# Design review of a nanobody against an ABM domain-containing protein

An arginine, long and positively charged among the small alanines of a helix, was the most distinctive residue of the site examined on this ABM domain-containing protein.

Target sequence: MSEVAVVALIVAKPGAEAKLLEQLEGIVGPTRSEEGALQYDLHRDLQEPRRFIFIERWASEAALAAHARSAHIDAYKRAAADWIESSEIRVASKVA

Starting nanobody sequence: EVQLVESGGGLVQPGGSLTLSCAASGFTLDRIFRAWYRQAPGKKRELVAGIDSDGDTDYMDSVKGRFTISRDNAKNSVYLQMNSLRAEDTAVYYCATNVYDEYYMRSVWGQGTLVTVSS

Modelled complex:
């Protein structure tokens, strides 16, 4: 299977930015230790401080699927649900 | 309402063959990740075979050359052809896919179909 790229956008509810950031920072280490995790970098939008951005590379869609089902992601989803206003994910194959 | 339904499991002798089927409803399987997983008693669920969104396939090492994953987009289905079955292949087999939506990614699973390989 081919490598996939992921861009994930997560917007905190007003006033929840610090709480959400703490949770997002907490999944970086465990995620980088997963098999097939090639890149997993957390960013903050330069113009919208409530928006956080993951830029990711995974060795395969199977590796991405295993990540989505991991214990640290399950725990993150439960812990952060009340602080998230919206989210969006794009999964892409490399063209160039 | 999205659903995956597996069928085709059963009892088979070592060296035998089975074909597992997975039919999707409520969404289209074309151009999404589709996979077969299995879980033996007391063991973790493991990926057996997958077809990625670009149609590339991959297999766990112990089933390469014996198992073949395939799709039929007209029937909105994915299949697992299992040949040269061994006792260690005994497990409940699950069809699964990922749907990319809110909260990162969502998984859809079938109920599972039991494959028993024994004399």
């Amino acid at each position: 299977m081919s490598e996939v790229a992921v861009v994930a956008l997560i917007v905190a509810k007003p006033g929840a930015e610090a709480k959400l950031l703490e949770q997002l920072e907490g999944i970086v280490g465990p995620t980088r230790s997963e098999e097939g995790a090639l890149q997993y970098d957390l960013h903050r939008d330069l113009q919208e401080p409530r928006r956080f951005i993951f830029i990711e590379r995974w060795a395969s869609e199977a590796a991405l699927a295993a990540h989505a089902r991991s214990a640290h992601i399950d725990a993150y989803k439960r812990a952060a649900a009340d602080w998230i206003e919206s989210s969006e994910i794009r999964v892409a194959s490399k063209v160039a | 309402e999205v659903q995956l339904v597996e069928s085709g499991g059963g009892l088979v002798q070592p060296g035998g063959s089975l074909t597992l089927s997975c039919a999707a409803s409520g969404f289209t399987l074309d151009r999404i990740f589709r996979a077969w997983y299995r879980q033996a008693p007391g063991k973790k669920r493991e990926l057996v075979a997958g077809i990625d969104s670009d149609g590339d396939t991959d297999y766990m090492d112990s089933v390469k050359g014996r198992f073949t994953i395939s799709r039929d987009n007209a029937k909105n289905s994915v299949y697992l052809q299992m040949n040269s079955l061994r006792a260690e292949d005994t497990a409940v087999y699950y069809c699964a896919t990922n749907v990319y939506d809110e909260y990162y990614m969502r998984s859809v699973w079938g109920q599972g179909t039991l494959v028993t390989v024994s004399s």

Every structure and every effect on binding described here was computed, and none was measured. A script chose the changes, making each mutant from the best binder so far, called the template. Residues are numbered sequentially along each chain, without an antibody numbering scheme.

1. With F33K in place in the binder's CDR1 loop, predicted binding was weaker than for the starting design. The change traded an aromatic ring for a flexible, charged chain. Neither binder could be placed reliably on the target, so no contact explained the loss, and the start remained the template.

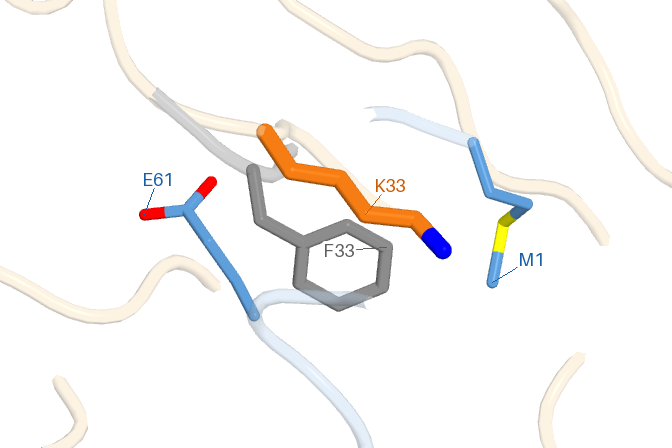
F33K near target M1 and E61, with the old binder laid onto the new pose, the old side chain gray, the new one orange and target residues blue. Each close-up shows one of several predicted models, with close polar atoms joined by dashes; a bond that most other predictions lack is treated as absent in the text.

2. Y103F and S107E, both in CDR3, were expected to strengthen the complex. The binder now took a defined position, in which E107 lay against target A65 and formed a salt bridge with target R69, while F103 only grazed target S87, E88 and I89. The charge pairing was a plausible reason, although neither change was tested alone. Both entered the template.

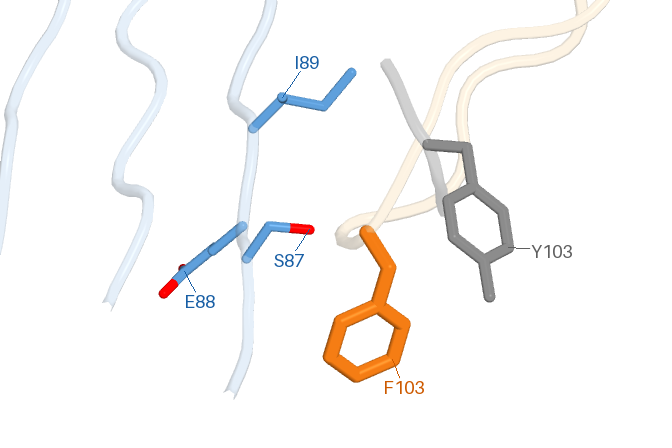
Y103F beside target S87, E88 and I89, with the old binder laid onto the new pose.

3. Binding after Y104F and R106T was predicted to be reduced. Y104 had brushed target I89, whereas F104 rested on target K77 and I84; position 106 made no lasting contact either way. Contacts were gained elsewhere, but binder D52 and N98 lost hydrogen bonds to the target backbone and binder M105 left target A65. Those losses may have outweighed the gains, and the template stood.

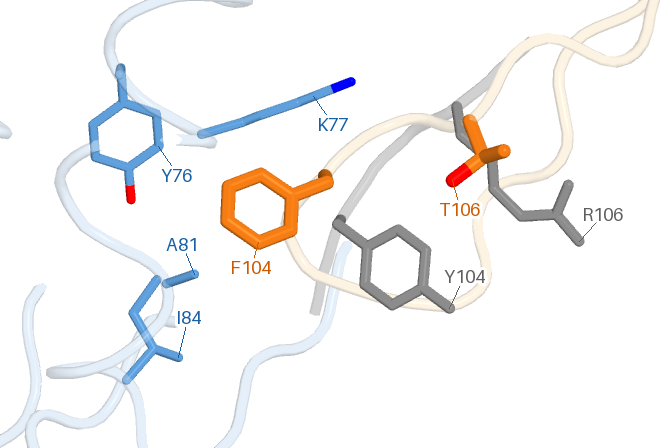
Y104F and R106T near target Y76, K77, A81 and I84, with the old binder laid onto the new pose.

4. The binder bearing N98L was modelled to engage the target more tightly than the template did. Asparagine had hydrogen-bonded to the backbone of target E61; leucine instead settled against L64 and A65 on the same helix. Binder F33 also reached target A65. This nonpolar patch apparently rewarded a hydrophobic side chain more than a polar bond, and the change was kept.

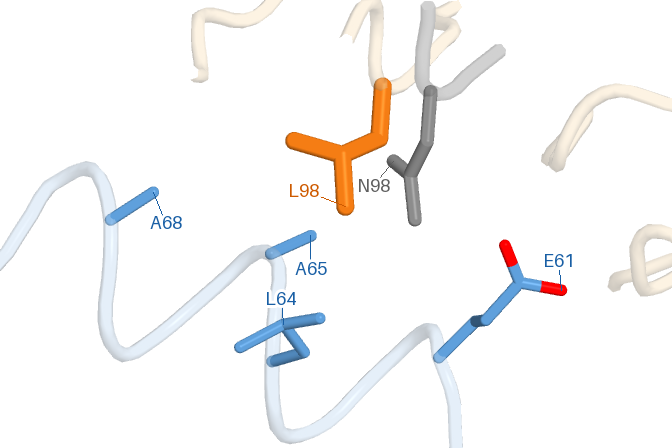
N98L with target E61, L64, A65 and A68.

5. When the binder took on F33Y and M105L, the computed result was a loss of binding. Y33 preserved the ring's contacts with target M1, E61, A62 and A65. Binder M105 had spanned target L64, A68 and I89, but leucine reached only L64. Its shorter, branched chain was the likelier cause, though the pairing left that open. Neither change was kept.

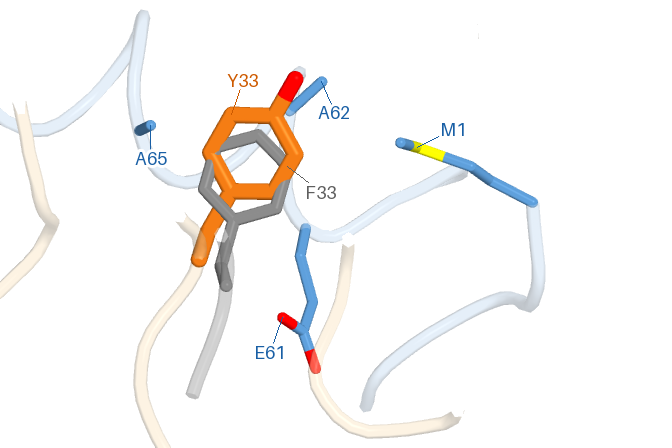
F33Y with target M1, E61, A62 and A65.

6. With D58V and F103T in place, predicted binding was weaker than for the template. Position 58, in CDR2, still lay on target M1, and position 103 retained its backbone hydrogen bond to target S87. However, binder D52 and D56 lost their hydrogen bonds to target S2, as did binder Y100 to target E61. The cost seemed indirect, and the pair was dropped.

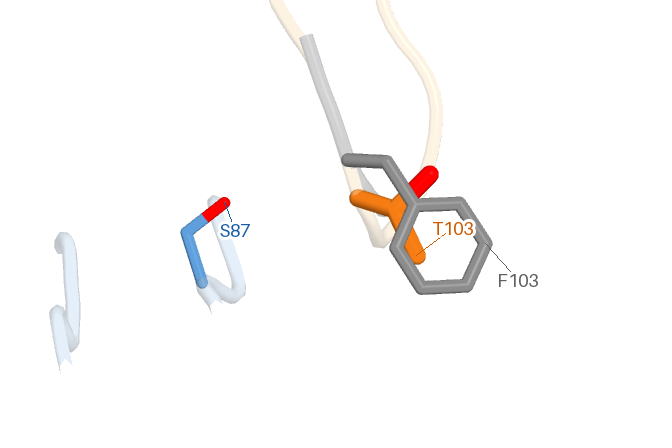
F103T beside target S87.

7. F33L and S53G were expected to weaken the complex greatly. F33 had covered target M1, E61, A62 and A65, and S53 had held that E61 through both side chain and backbone. The mutant had no dependable placement and was discarded. Removing the ring and the hydroxyl together may have undone the hold on this end of the helix.

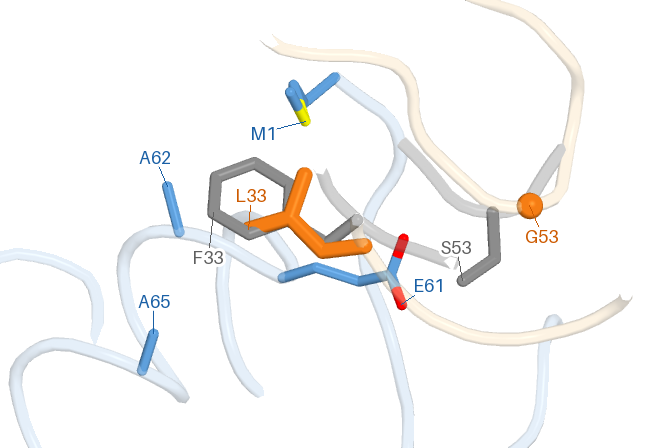
F33L and S53G with target M1, E61, A62 and A65.

8. Predicted binding after G50N and D58L was sharply reduced. G50 had only skimmed target M1, and asparagine added a light touch on target A62, while position 58 stayed against M1. Binder F33 lost its own contact with that methionine, and binder D52 its bond to target S2. A side chain at position 50 may have crowded this corner. The template was retained.

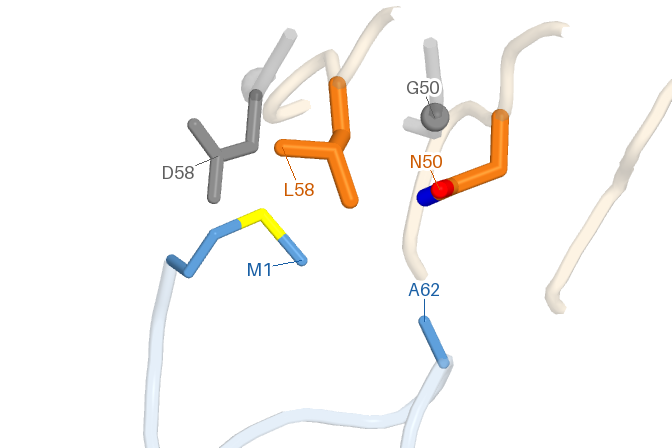
G50N and D58L with target M1 and A62.

9. The binder bearing F33L and E107R was predicted to engage the target far less tightly, and could no longer be positioned with confidence. It lacked the ring that had lain on the helix, and its salt bridge partner for target R69 had become a like charge. Either could have done harm, and the earlier F33L mutant had failed similarly. Neither change went forward.

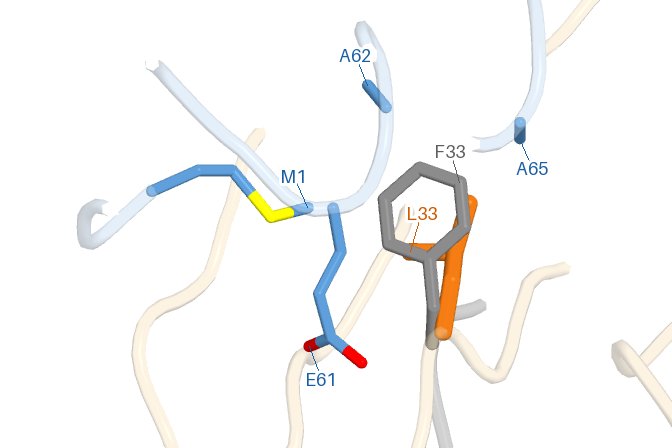
F33L with target M1, E61, A62 and A65.

10. When the binder took on D30S, the modelled result was a loss of binding. Neither residue at this CDR1 position touched the target consistently, and binder Y37, in the framework, even gained a hydrogen bond and packing with target R69. The contacts did not explain the outcome, and D30 stayed.

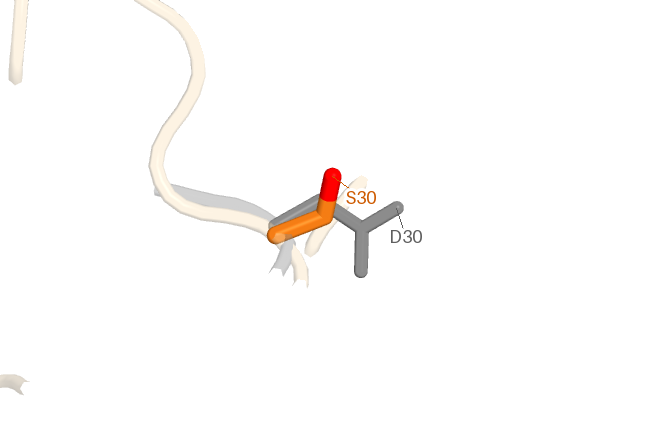
D30S, with no target residue close enough to be drawn.

11. With D58F in place, computed binding was weaker than for the template. Both side chains lay against target M1 and nothing else shifted, so the contacts offered no reason. Valine and leucine here had also appeared in poorer mutants, suggesting that a neighbouring methionine was not enough to make this a hydrophobic site. The aspartate was kept.

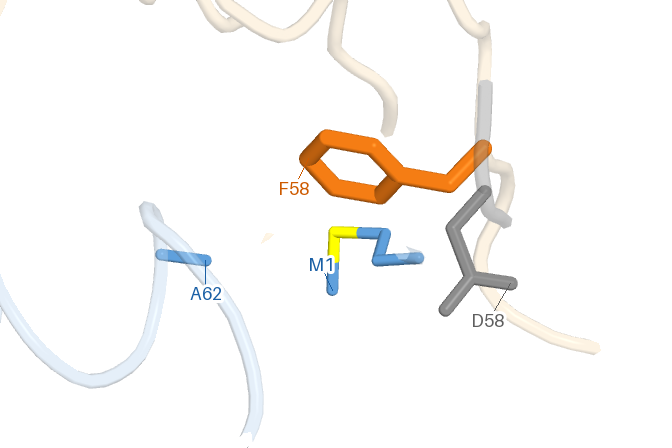
D58F with target M1 and A62.

12. G50I and M105F were expected to weaken the complex severely. I50 pressed on target M1 and A62, and F105 added target V91 to the L64, A68 and I89 that methionine had covered. Yet binder F33 again left target M1, and hydrogen bonds to target S2 and E61 disappeared. The resemblance to the G50N mutant suggested crowding at position 50, without clearing F105. Both were set aside.

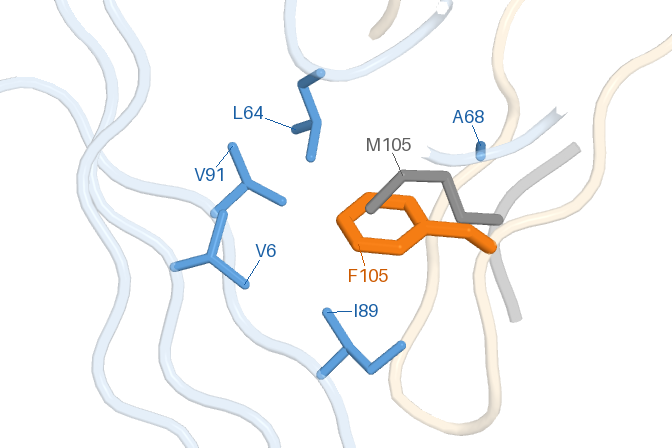
M105F among target V6, L64, A68, I89 and V91.

13. Binding after E102R and E107S was computed to be reduced. E102 had formed a salt bridge with target R90 and paired its backbone with that of target I89; R102 instead made a backbone hydrogen bond to target S87. S107 still touched target R69 and bonded to the backbone of target A65, but offered no charge. Losing the salt bridges probably contributed, and both glutamates stayed.

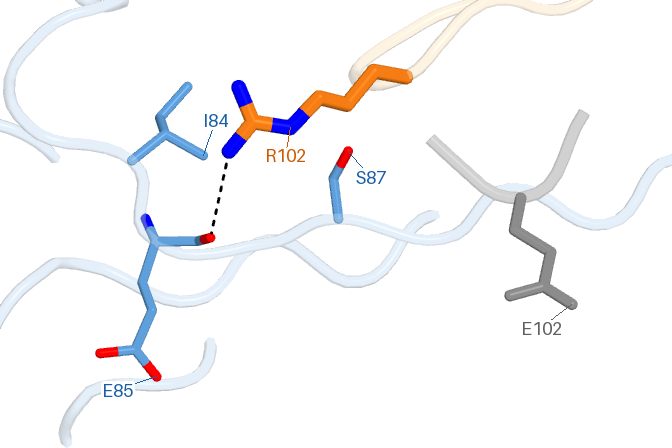
E102R near target I84, E85 and S87, with the old binder laid onto the new pose.

14. The binder bearing I32F was predicted to engage the target more tightly than the template did. Neither side chain made a persistent target contact, although binder W109 came to rest on target R69 and binder E102 stopped packing against target R90. The larger ring may have adjusted how the loops sat, but direct contacts gave no explanation. This mutant became the template.

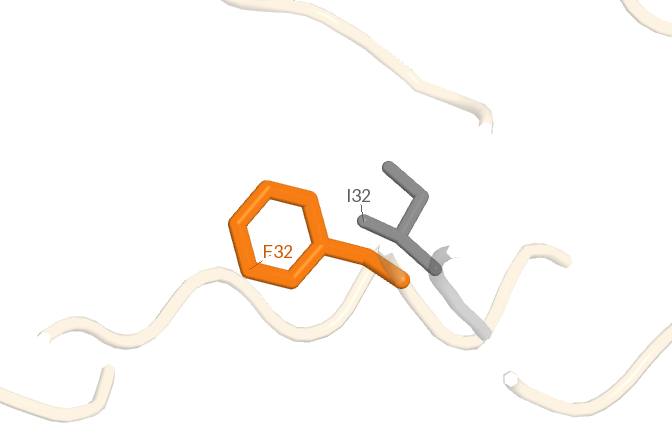
I32F, with no target residue near enough to be drawn.

15. When the binder took on Y100F and E102K, the predicted result was a large loss of binding. F100 lay on target I89 and V91 but lacked the tyrosine's hydrogen bond to target E61. K102 exchanged backbone pairing with target I89 for a bond to target S87, as R102 had. Repulsion from target R90 would fit both positive substitutions, though neither was isolated. The pair was rejected.

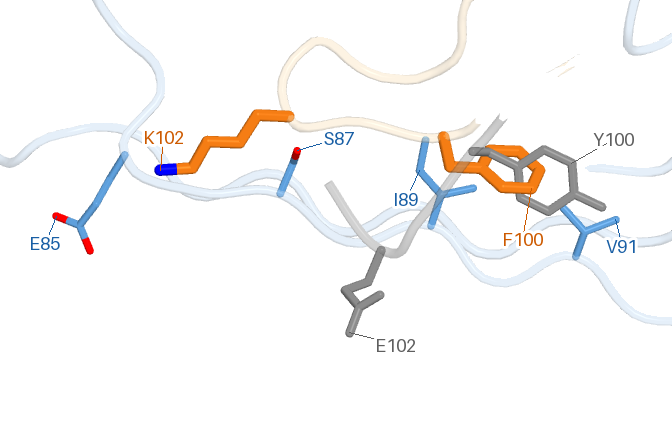
Y100F and E102K near target E85, S87, I89 and V91, with the old binder laid onto the new pose.

16. With Y104F and R106T in place, predicted binding was stronger than for the template. Position 104 went from grazing target I89 to nestling among target Y76, K77, A81 and I84, whose nonpolar surfaces would suit phenylalanine. T106 lightly met target A68 and K77, and binder F32 reached target V91, although bonds to target S2 were lost. The same pair had done harm in mutant 3, so its value evidently depended on N98L, I32F or both. It was carried forward.

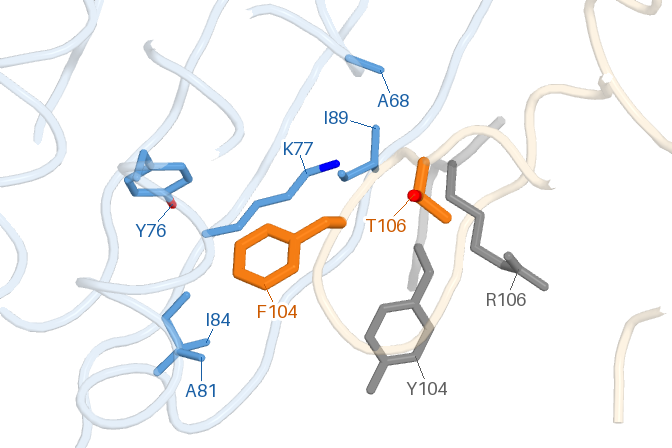
Y104F and R106T with target A68, Y76, K77, A81, I84 and I89.

17. R31T and D54Q were expected to strengthen the complex. Position 31 had no stable contact before or after, while Q54 made glancing contact with target S2, E61 and S93 where aspartate had made none. Removing a negative charge near that glutamate may have eased repulsion, but the credit could not be divided. Both joined the template.

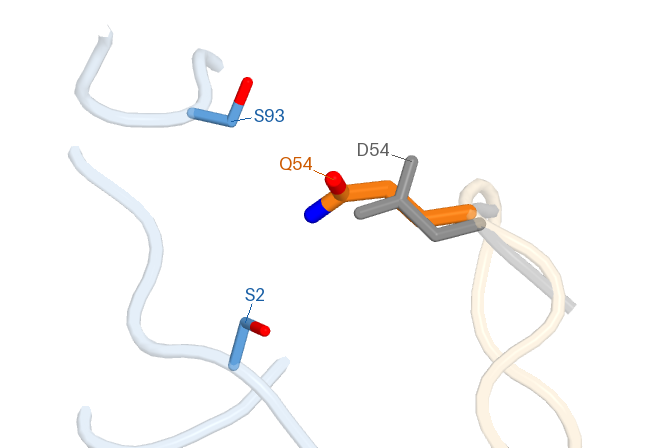
D54Q with target S2 and S93.

18. Predicted binding after F33Y and R34S was essentially unchanged. Y33 reproduced the packing on target M1, E61, A62 and A65 and the backbone bond to E61, and position 34 stayed clear of the target. The site seemed to tolerate either ring, which added to the suspicion of M105L in mutant 5. The template was left as it was.

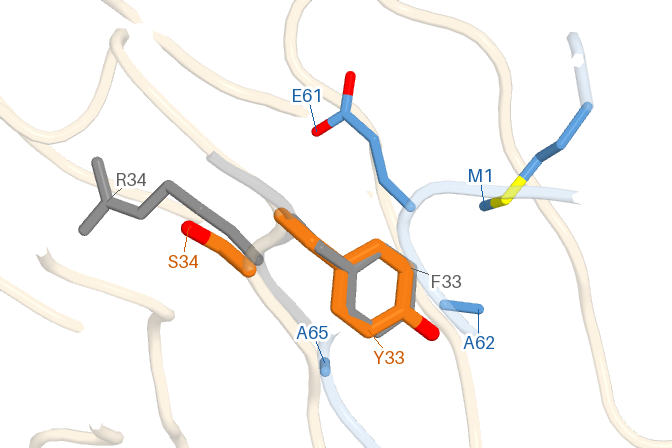
F33Y and R34S with target M1, E61, A62 and A65.

19. The binder bearing Y100A was modelled to engage the target about as tightly as the template did. Tyrosine had hydrogen-bonded to the backbone of target S87 and E88 and leaned on target E88 and I89, and alanine kept none of this. Those contacts, convincing as they looked, apparently brought little net benefit. The change was not adopted.

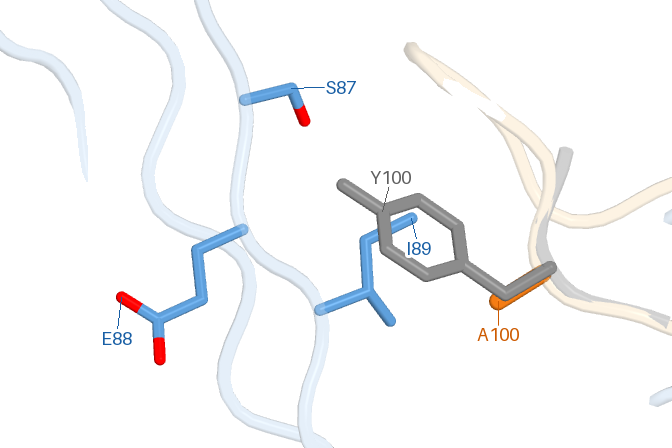
Y100A with target S87, E88 and I89.

The best design overall was mutant 17, which carried R31T, I32F, D54Q, N98L, Y103F, Y104F, R106T and S107E. It was predicted to bind far better than the start, with a confidently modelled interface.

Final sequence: EVQLVESGGGLVQPGGSLTLSCAASGFTLDTFFRAWYRQAPGKKRELVAGIDSQGDTDYMDSVKGRFTISRDNAKNSVYLQMNSLRAEDTAVYYCATLVYDEFFMTEVWGQGTLVTVSS

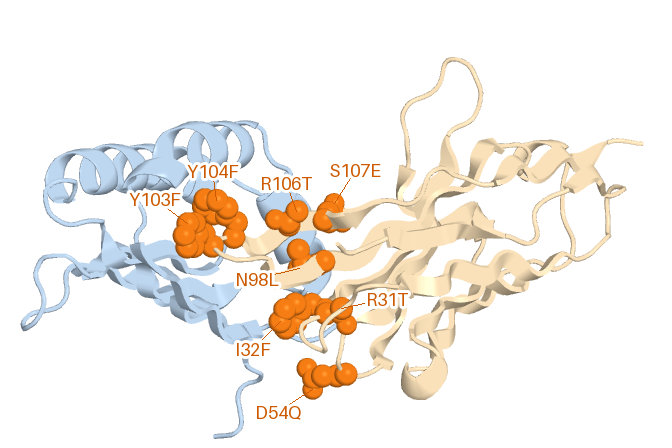
The whole final complex, with the target pale blue, the binder pale orange and the side chains that differ from the start as orange spheres.

The predictions favored a binder that covered the target's E61 to R69 helix with nonpolar side chains and met the charged residue at each end. That meant an aromatic ring at binder position 33 and leucine at 98, with binder S53 hydrogen-bonding to target E61 and binder E107 pairing with target R69. Binder F103 lay along target I84 to S87, binder F104 filled the patch around target Y76 and A81, and binder F32 and the flexible M105 reached target V91 and I89 respectively. Only N98L and I32F were shown to help on their own; the other gains came in pairs.

The predictions disfavored lysine or leucine at binder position 33, a side chain in place of G50, hydrophobic replacements for D58, and positive charge at 102 or 107, though much of that evidence also came from paired changes. Added contacts were an unreliable guide: binder Y100 proved dispensable in the last template, and the bond from binder Y37 to target R69 appeared in several poorer mutants as well as in the best. The predictions favored new packing when the hold on the helix was already in place and stayed intact.